The starting design is a nanobody that lies side-on against its target, a RidA family protein from Helcobacillus massiliensis, using its framework as well as its three CDR loops. The structures and binding outcomes here are all predictions, with no experimental measurements behind them.

Starting nanobody: QVQLQESGGGLVQAGGSLRLSCAASGSIFRIFSSGWYRQAPGKQRELLASILDNGKIFYADSVKDRFTISRDNAKNTVYLQINSLKPEDTAVYYCNSVFFIGPRSAEDYWGQGTQVTVSS

Target: MNRRTPRPVGPCAQPAQYSGGTMPDGIAAQTKQTLKNVEAILAEAGCTLDDALKVTVHLADLDDFAGFDAAYAPFFTEPRSVRTTVGSALLGGILVEIDVIARRRD

Predicted complex (target, then binder):
Amino acid sequence: MNRRTPRPVGPCAQPAQYSGGTMPDGIAAQTKQTLKNVEAILAEAGCTLDDALKVTVHLADLDDFAGFDAAYAPFFTEPRSVRTTVGSALLGGILVEIDVIARRRD
Amino acid sequence: QVQLQESGGGLVQAGGSLRLSCAASGSIFRIFSSGWYRQAPGKQRELLASILDNGKIFYADSVKDRFTISRDNAKNTVYLQINSLKPEDTAVYYCNSVFFIGPRSAEDYWGQGTQVTVSS
């Protein structure tokens, strides 16, 4: 069976969009919430996080990597996702931002 | 190009121990993070342990006190000592290394995995 040519779903670049402006405390809680937000966007396109072709992670502090990754790993069933992690200045007390390009399932 | 190769897996009786190794080869740049994961069929991927370039170590609650991560920078090798093994520890074990590709960015590299099977 030939593999389907991937069609990326556009970037899911809004990981912390919420009413009221309150962020969860700490890297683990923010990572979980960000991934739940990404999951919701992907679901509108009929995709899951396991459809991810590339994940870009922005961390305000690279020393948070282990705490971030412990919260991140259970959301995926494939340990081989392509991921780039970048130390970035983030606004508004945000500790993590996650962008996903995913394969369309049509 | 970087390659990661796990070794040290196999079949072991409950209560036994194994030492997993992850050797990096190829064009090795500065490592930001090294880690060990496992995944059993039908289960979520689990981060077990990691070590950052600054020496900070993380263990998952499920394995702390039984597993120990260490590294030998001269050999570009990361180890996972896995003691007091239980049938529930049966899984494919993967090593991960995260290399700097710029001053503030890093990318993951993964090994092929090594099977650990714990019999009762």

Numbering runs sequentially along each chain rather than by an antibody scheme. The target presents a helical face, from L62 to P74, and a strand, from V82 to G87. The nanobody covers the helical face with F32 and S33 of CDR1, L52, N54 and F58 of CDR2, V98 of CDR3, and framework residues including Y37 and L47. CDR3 also runs along the strand, pairing backbone to backbone, while its D108 forms a salt bridge with target R83. Every mutation below is in the nanobody, and each design is compared with its parent, the best design up to that point.

We begin with F58->E in CDR2, where the phenylalanine rests on target A66 and A70. Our calculations indicate that the mutation disfavors complex formation, and they give no reliable pose. Two alanines make a low, nonpolar surface that probably suits a flat ring better than a carboxylate, especially with target D69 nearby.

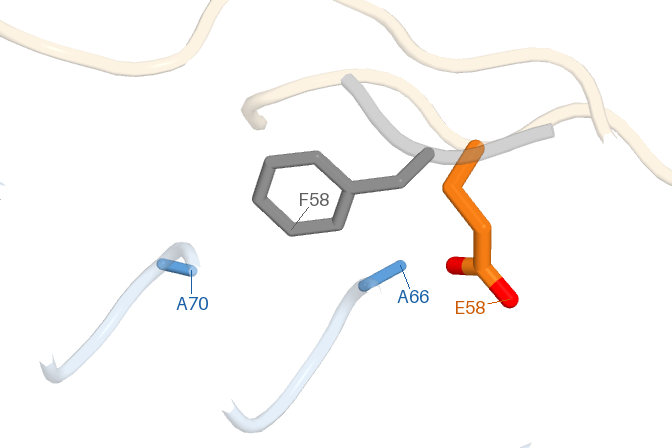
F58->E beside target A66 and A70, with the old side chain in gray, the new one in orange and the target's residues in blue. In every panel, a dashed line is a polar contact in that particular model; the discussion ignores those that don't recur across predictions.

F29->D changes a CDR1 residue that has no consistent contact with the target. The predicted affinity goes up, and this design becomes the parent. The aspartate makes no consistent contact either, although framework R45 now leans on target A73. The gain may be indirect, perhaps through the shape of CDR1, but the contacts do not establish a cause.

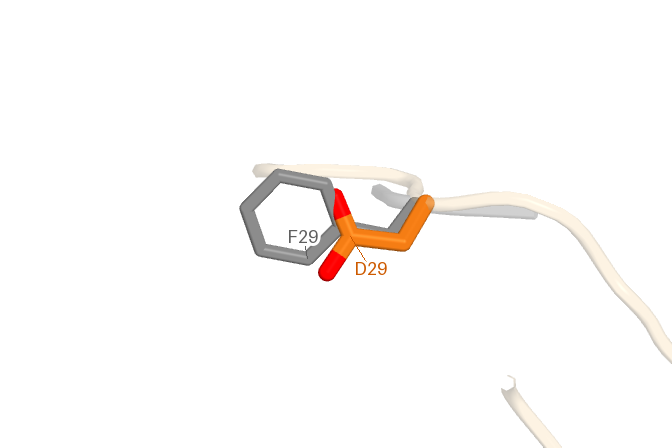
F29->D, with no target residue close enough to draw.

Further along CDR1, F32->K replaces a ring that packs against target L62 and F65. The mutation is expected to make the nanobody a much less potent binder, and no convincing complex emerges. The likely cost is that a flexible, charged side chain cannot cover this hydrophobic patch as the ring does.

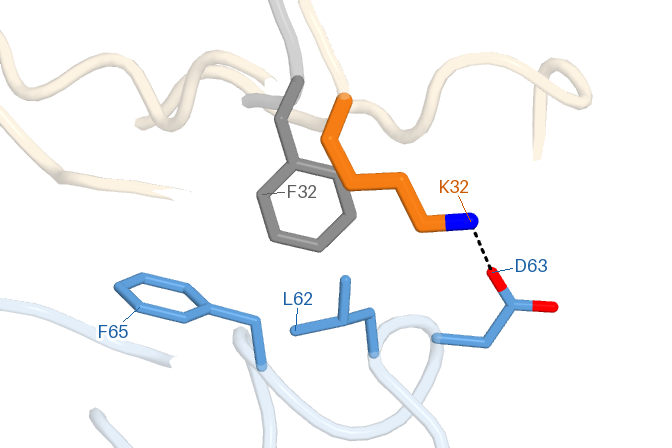
F32->K with target L62, D63 and F65.

S50->N enlarges a CDR2 serine that only grazes target A66. Modelled binding remains comparable, so the parent stays. The asparagine does pack on A66, while nanobody R45 loses target A73. There seems to be room for a slightly bigger residue here, but no net reward for it.

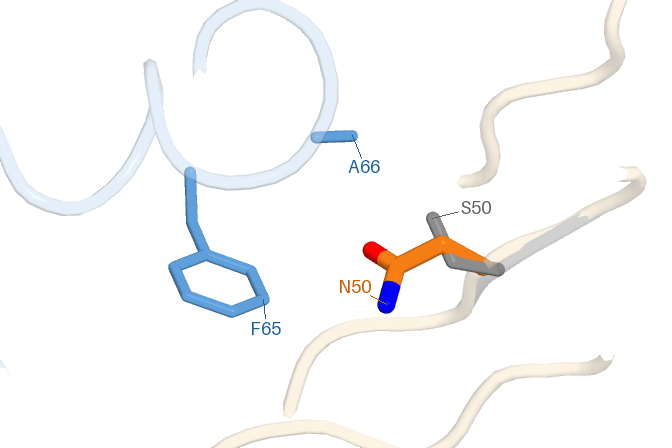
S50->N with target F65 and A66.

In CDR3, R104->Q alters a residue that lies against target G87 and hydrogen-bonds to it backbone to backbone. The upshot is no real change in predicted binding, and the mutation is not kept. Glutamine preserves the backbone bond, though the packing on G87 goes, as does the contact of nanobody R45 with target A73. This suggests that the main chain matters more here than the positive charge.

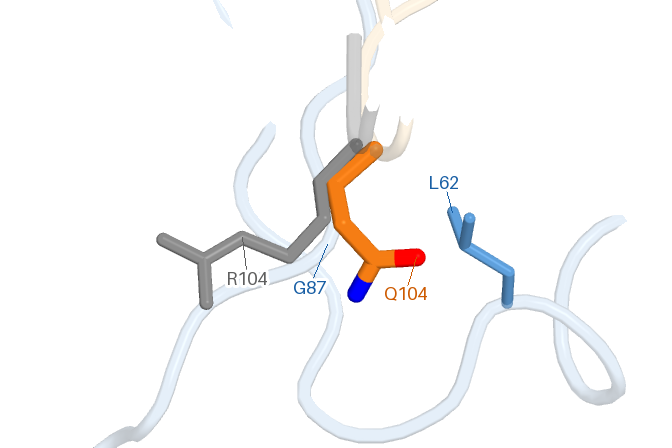
R104->Q with target L62 and G87.

N54->I changes the CDR2 asparagine that hydrogen-bonds to target D63. By our calculations, this makes complex formation less favorable. Isoleucine only brushes D63 and has no side-chain donor, so the penalty plausibly comes from putting a hydrocarbon where the carboxylate had a polar partner.

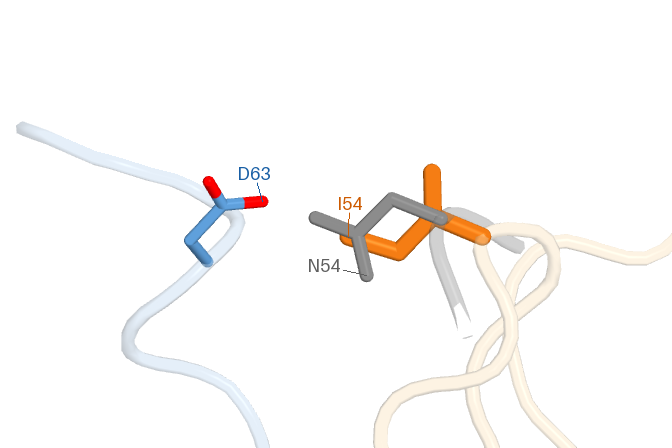
N54->I beside target D63.

F58->V returns to the ring on target A66 and A70, this time with a small hydrophobic residue. The predicted affinity goes down. Valine still reaches A66 but not A70, and nanobody R45 again leaves target A73. Being nonpolar is apparently not enough, since the side chain also has to span a turn of helix.

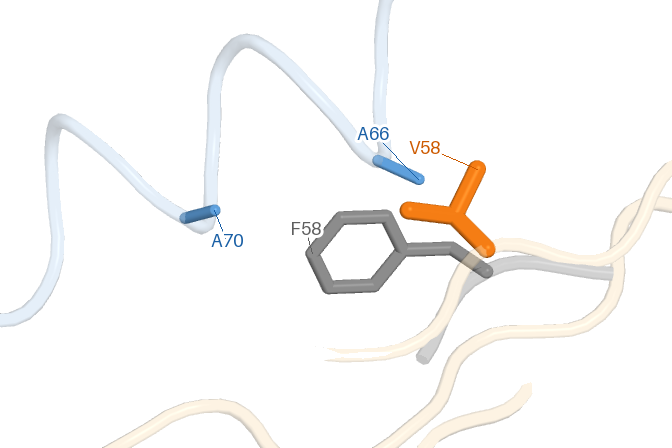
F58->V with target A66 and A70.

L52->F enlarges a CDR2 leucine that, in the current parent, sits against target D63. The result is expected to be about as potent as the parent, and it is not adopted. The ring packs on target F65 and A66, but nanobody S33 loses its contact with F65 and N54 loses its hydrogen bond to D63. The new packing seems to come at its neighbours' expense.

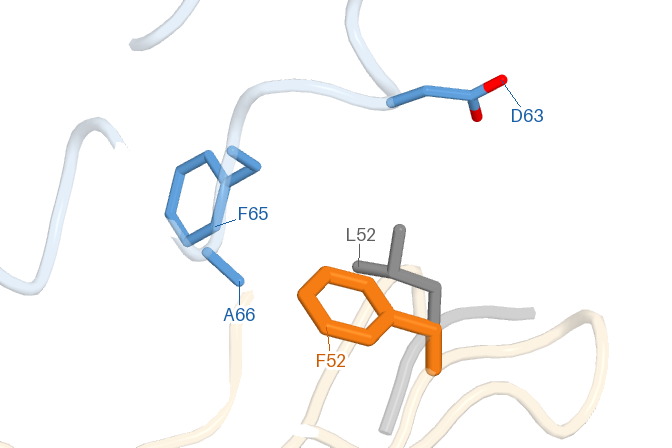
L52->F with target D63, F65 and A66.

The next design combines K56->F, S105->R, A106->H and E107->F. In the parent, K56 of CDR2 skims target D63, and S105 skims target T85 and V86. A106 pairs with the backbone of target T85, while E107 both packs on and hydrogen-bonds to target T84. Modelled binding deteriorates sharply, and the pose cannot be trusted. Bulky rings may disturb the pairing of CDR3 with the strand, and phenylalanine cannot keep the side-chain bond to T84, but the four mutations cannot be separated here.

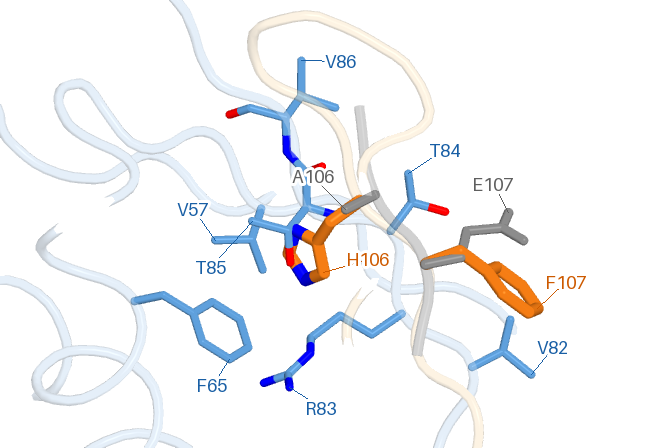
A106->H and E107->F laid onto the parent's pose, with target V57, F65 and V82 through V86.

F32->Y, S50->T, L52->K and R104->P also arrive together. They replace the ring on target L62 and F65, the serine near target A66, the leucine against target D63 and the arginine bonded to target G87. The net result is far poorer predicted binding, with no well-defined complex. Proline is one suspect, because it lacks a backbone NH and restricts the chain where it pairs with the target. The added hydroxyl at 32 or the charge at 52 could also contribute.

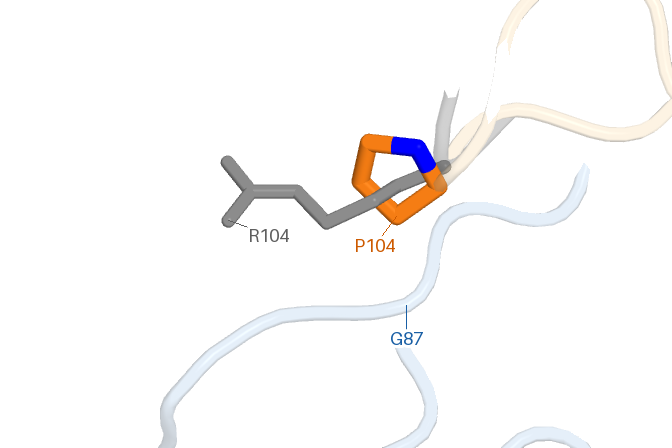
R104->P beside target G87.

F100->L trims a CDR3 ring that makes no persistent contact with the target. The calculations indicate that this disfavors the complex, and they do not settle on a pose. Lost contacts cannot account for that. The ring may support the conformation of CDR3 or help shelter nearby target L62.

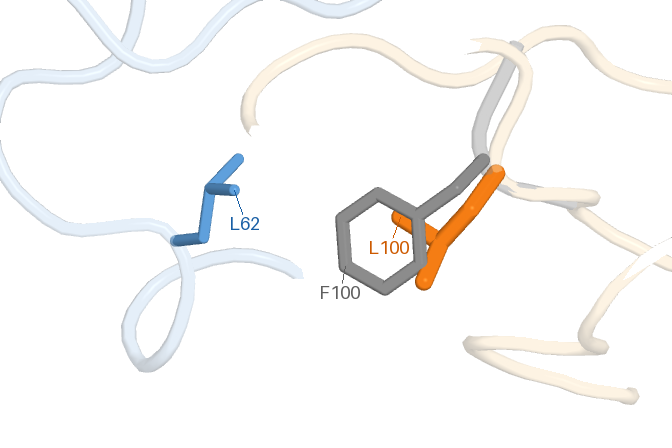
F100->L near target L62.

F58->G removes the side chain over target A66 and A70 altogether. The predicted affinity drops steeply, and no credible pose remains. Glycine leaves the alanines uncovered and may loosen the nanobody's backbone as well. Together with glutamate and valine, it argues for a broad nonpolar side chain at this position.

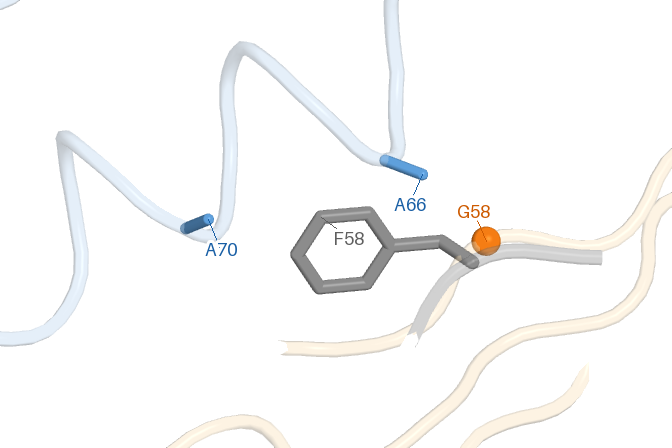
F58->G with target A66 and A70.

L52->Y puts a different aromatic in place of the leucine that touches target D63. This is expected to leave the nanobody less potent than the parent, and its placement becomes uncertain. Since phenylalanine is tolerated, the hydroxyl is the likely problem. It may add too much length, or be buried without a good partner.

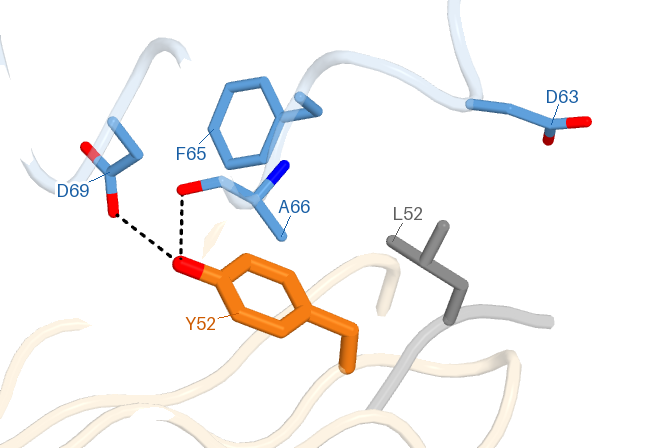
L52->Y with target D63, F65, A66 and D69.

S105->R, now on its own, replaces the serine that lightly touches target T85 and V86. Computed binding is essentially unchanged, and the parent stands. The arginine packs on V86 to no evident benefit. The position evidently accepts a long side chain, so this mutation alone is unlikely to explain the result of the earlier combination that contained it.

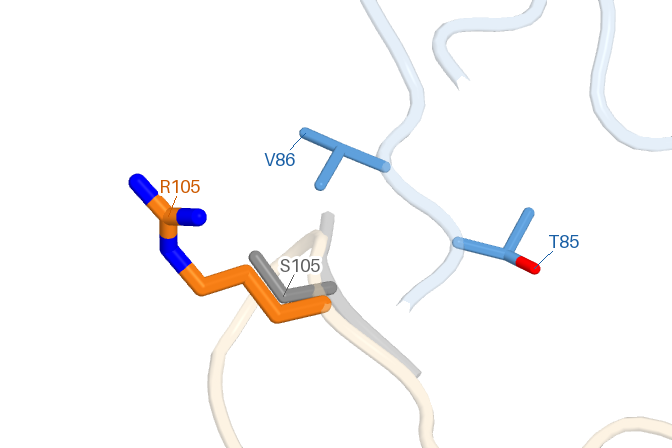
S105->R with target T85 and V86.

Another combination brings F32->L, S33->L, K56->R and E107->K. In the parent, F32 covers target L62 and F65, S33 also touches F65, K56 lies loosely by target D63, and E107 bonds to target T84. Overall, predicted binding is poorer, and the nanobody docks differently. Its L32 now meets target A29 and K32, and its L33 meets target A70 and A71. R56 forms a salt bridge with target E39 and packs on target P74 and F75, while K107 finds no lasting partner. Altering the contacts with F65 and with the strand at once probably undermines the original pose, so these new contacts do not amount to a better fit.

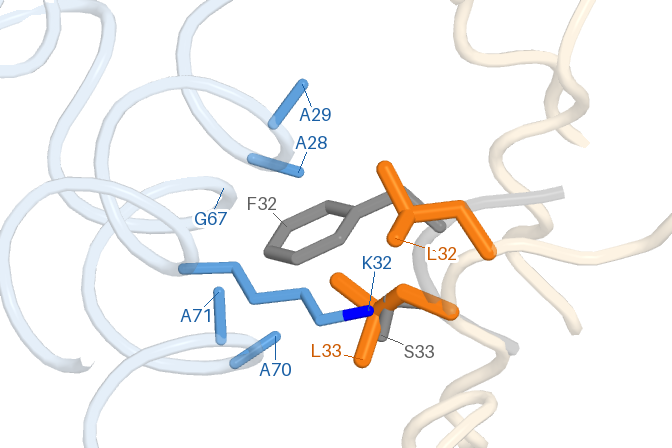
F32->L and S33->L, with the parent laid onto the new pose, beside target A28, A29, K32, G67, A70 and A71.

S33->Y swaps the small CDR1 serine against target F65 for an aromatic. Our calculations indicate that it favors complex formation, and it becomes the new parent. The tyrosine packs on both F65 and A66, probably filling space that serine leaves open. The framework adjusts too: L47 trades target D69 for A66, and R45 loses its packing on target A73 and a hydrogen bond to the backbone of target P79.

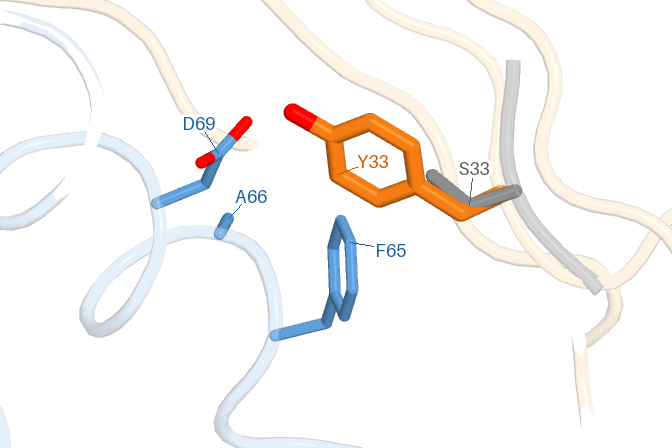
S33->Y with target F65, A66 and D69.

E107->D shortens a CDR3 glutamate that, in this parent, packs on target T84 without a hydrogen bond. The predicted affinity rises, and the mutation is carried forward. Aspartate does hydrogen-bond to T84, so the shorter arm may hold the carboxylate in a better position. Glutamate makes that bond in other designs, however, so the explanation is tentative.

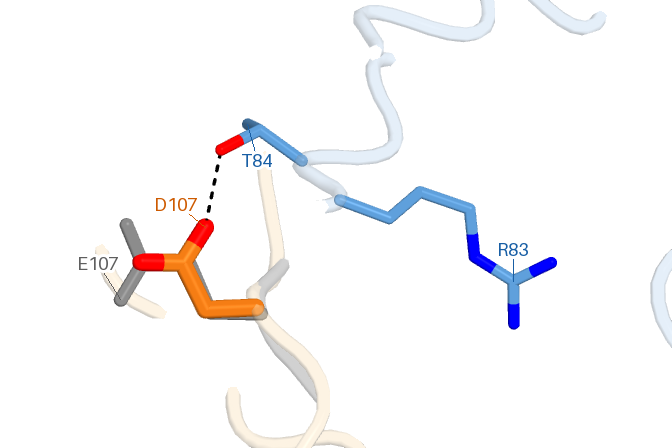
E107->D with target R83 and T84.

Y33->A, F99->I, A106->V and D107->E then come as a set. Y33 covers target F65 and A66, F99 in CDR3 has no regular contact, A106 pairs with the backbone of target T85, and D107 bonds to target T84. The set is expected to make the nanobody less potent, and it is dropped. A33 and I99 make no stable contact. V106 keeps the backbone bond and adds packing on T85, E107 both bonds to and packs on T84, and several framework and CDR2 contacts rearrange. With the strand still engaged, losing the tyrosine is a plausible cause, although the design also undoes the favorable shortening at 107 and isolates neither.

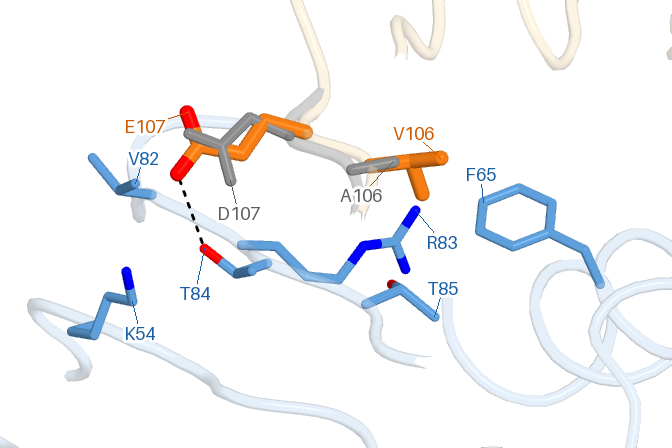
A106->V and D107->E with target K54, F65 and V82 through T85.

K56->R, S105->E, D107->R and Y109->S are likewise made together. In this parent K56 forms a salt bridge with target D63, S105 lightly touches target T84 through V86, D107 bonds to T84, and Y109 grazes target S81. Modelled binding improves, and all four are kept. R107 retains a hydrogen bond to T84 and lays its long side chain over V82 and T84, while E105 also packs on T84. R56 only brushes D63, and S109 has no settled contact. Elsewhere, nanobody F58 regains target A70 and F100 reaches target L62, whereas N54 loses its bond to D63, Y94 leaves target P79, and D108 loses a bond to target S81. Fuller coverage of the strand and the hydrophobic patch may outweigh those losses, but no single mutation can take the credit.

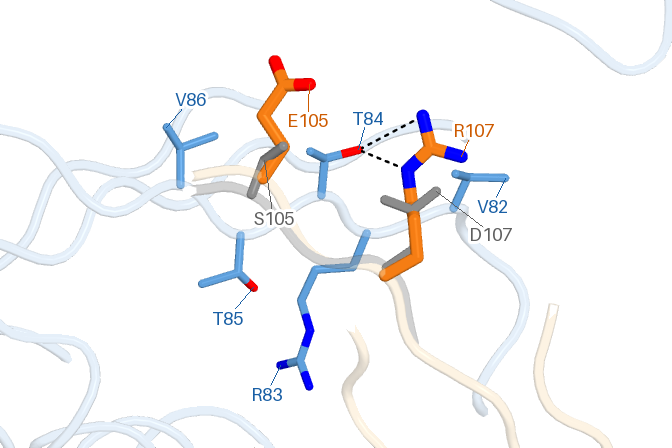
D107->R and S105->E with target V82 through V86.

That design is the best of the run, with a confidently modelled interface and far better predicted binding than the start. It carries F29->D, S33->Y, K56->R, S105->E, E107->R (by way of aspartate) and Y109->S.

Final nanobody: QVQLQESGGGLVQAGGSLRLSCAASGSIDRIFYSGWYRQAPGKQRELLASILDNGRIFYADSVKDRFTISRDNAKNTVYLQINSLKPEDTAVYYCNSVFFIGPREARDSWGQGTQVTVSS

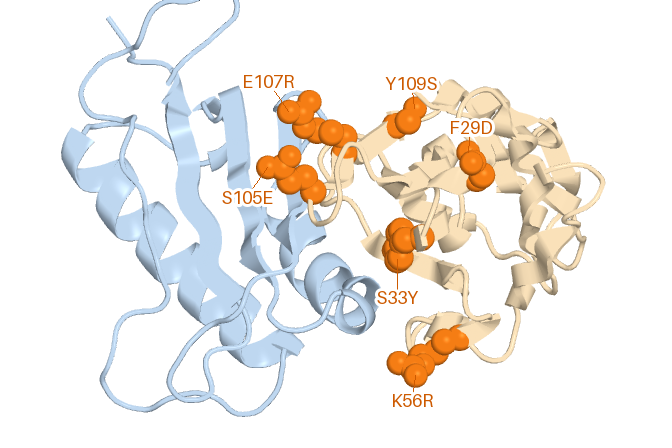
The final complex, with the target in pale blue, the nanobody in pale orange and the side chains that differ from the start as orange spheres.

On the helical face, the predictions favor broad aromatic cover: nanobody F32 on target L62 and F65, Y33 on F65 and A66, and F58 on A66 and A70, with F100 kept near L62. Position 52 takes leucine or phenylalanine. Position 54 prefers asparagine to isoleucine, even though its bond to target D63 is absent from the final model. The framework hydrogen bonds of Y37, Q39 and Q44 to target D69, T77 and P74 appear in both the starting and final complexes, but are never tested by mutation.

Along the strand, the favored designs keep the backbone of CDR3 positions 104 and 106 paired with target G87 and T85, and D108 paired with target R83. Position 107 appears to need a side chain that can hydrogen-bond to target T84, and either charge can serve, while 104 and 105 tolerate other polar residues. Away from the interface, aspartate is preferred to phenylalanine at 29. The predictions argue against lysine at 32, a small or acidic residue at 58, tyrosine at 52 and leucine at 100. Less certainly, since these appear only in combinations, they also argue against proline or bulky rings where CDR3 meets the strand.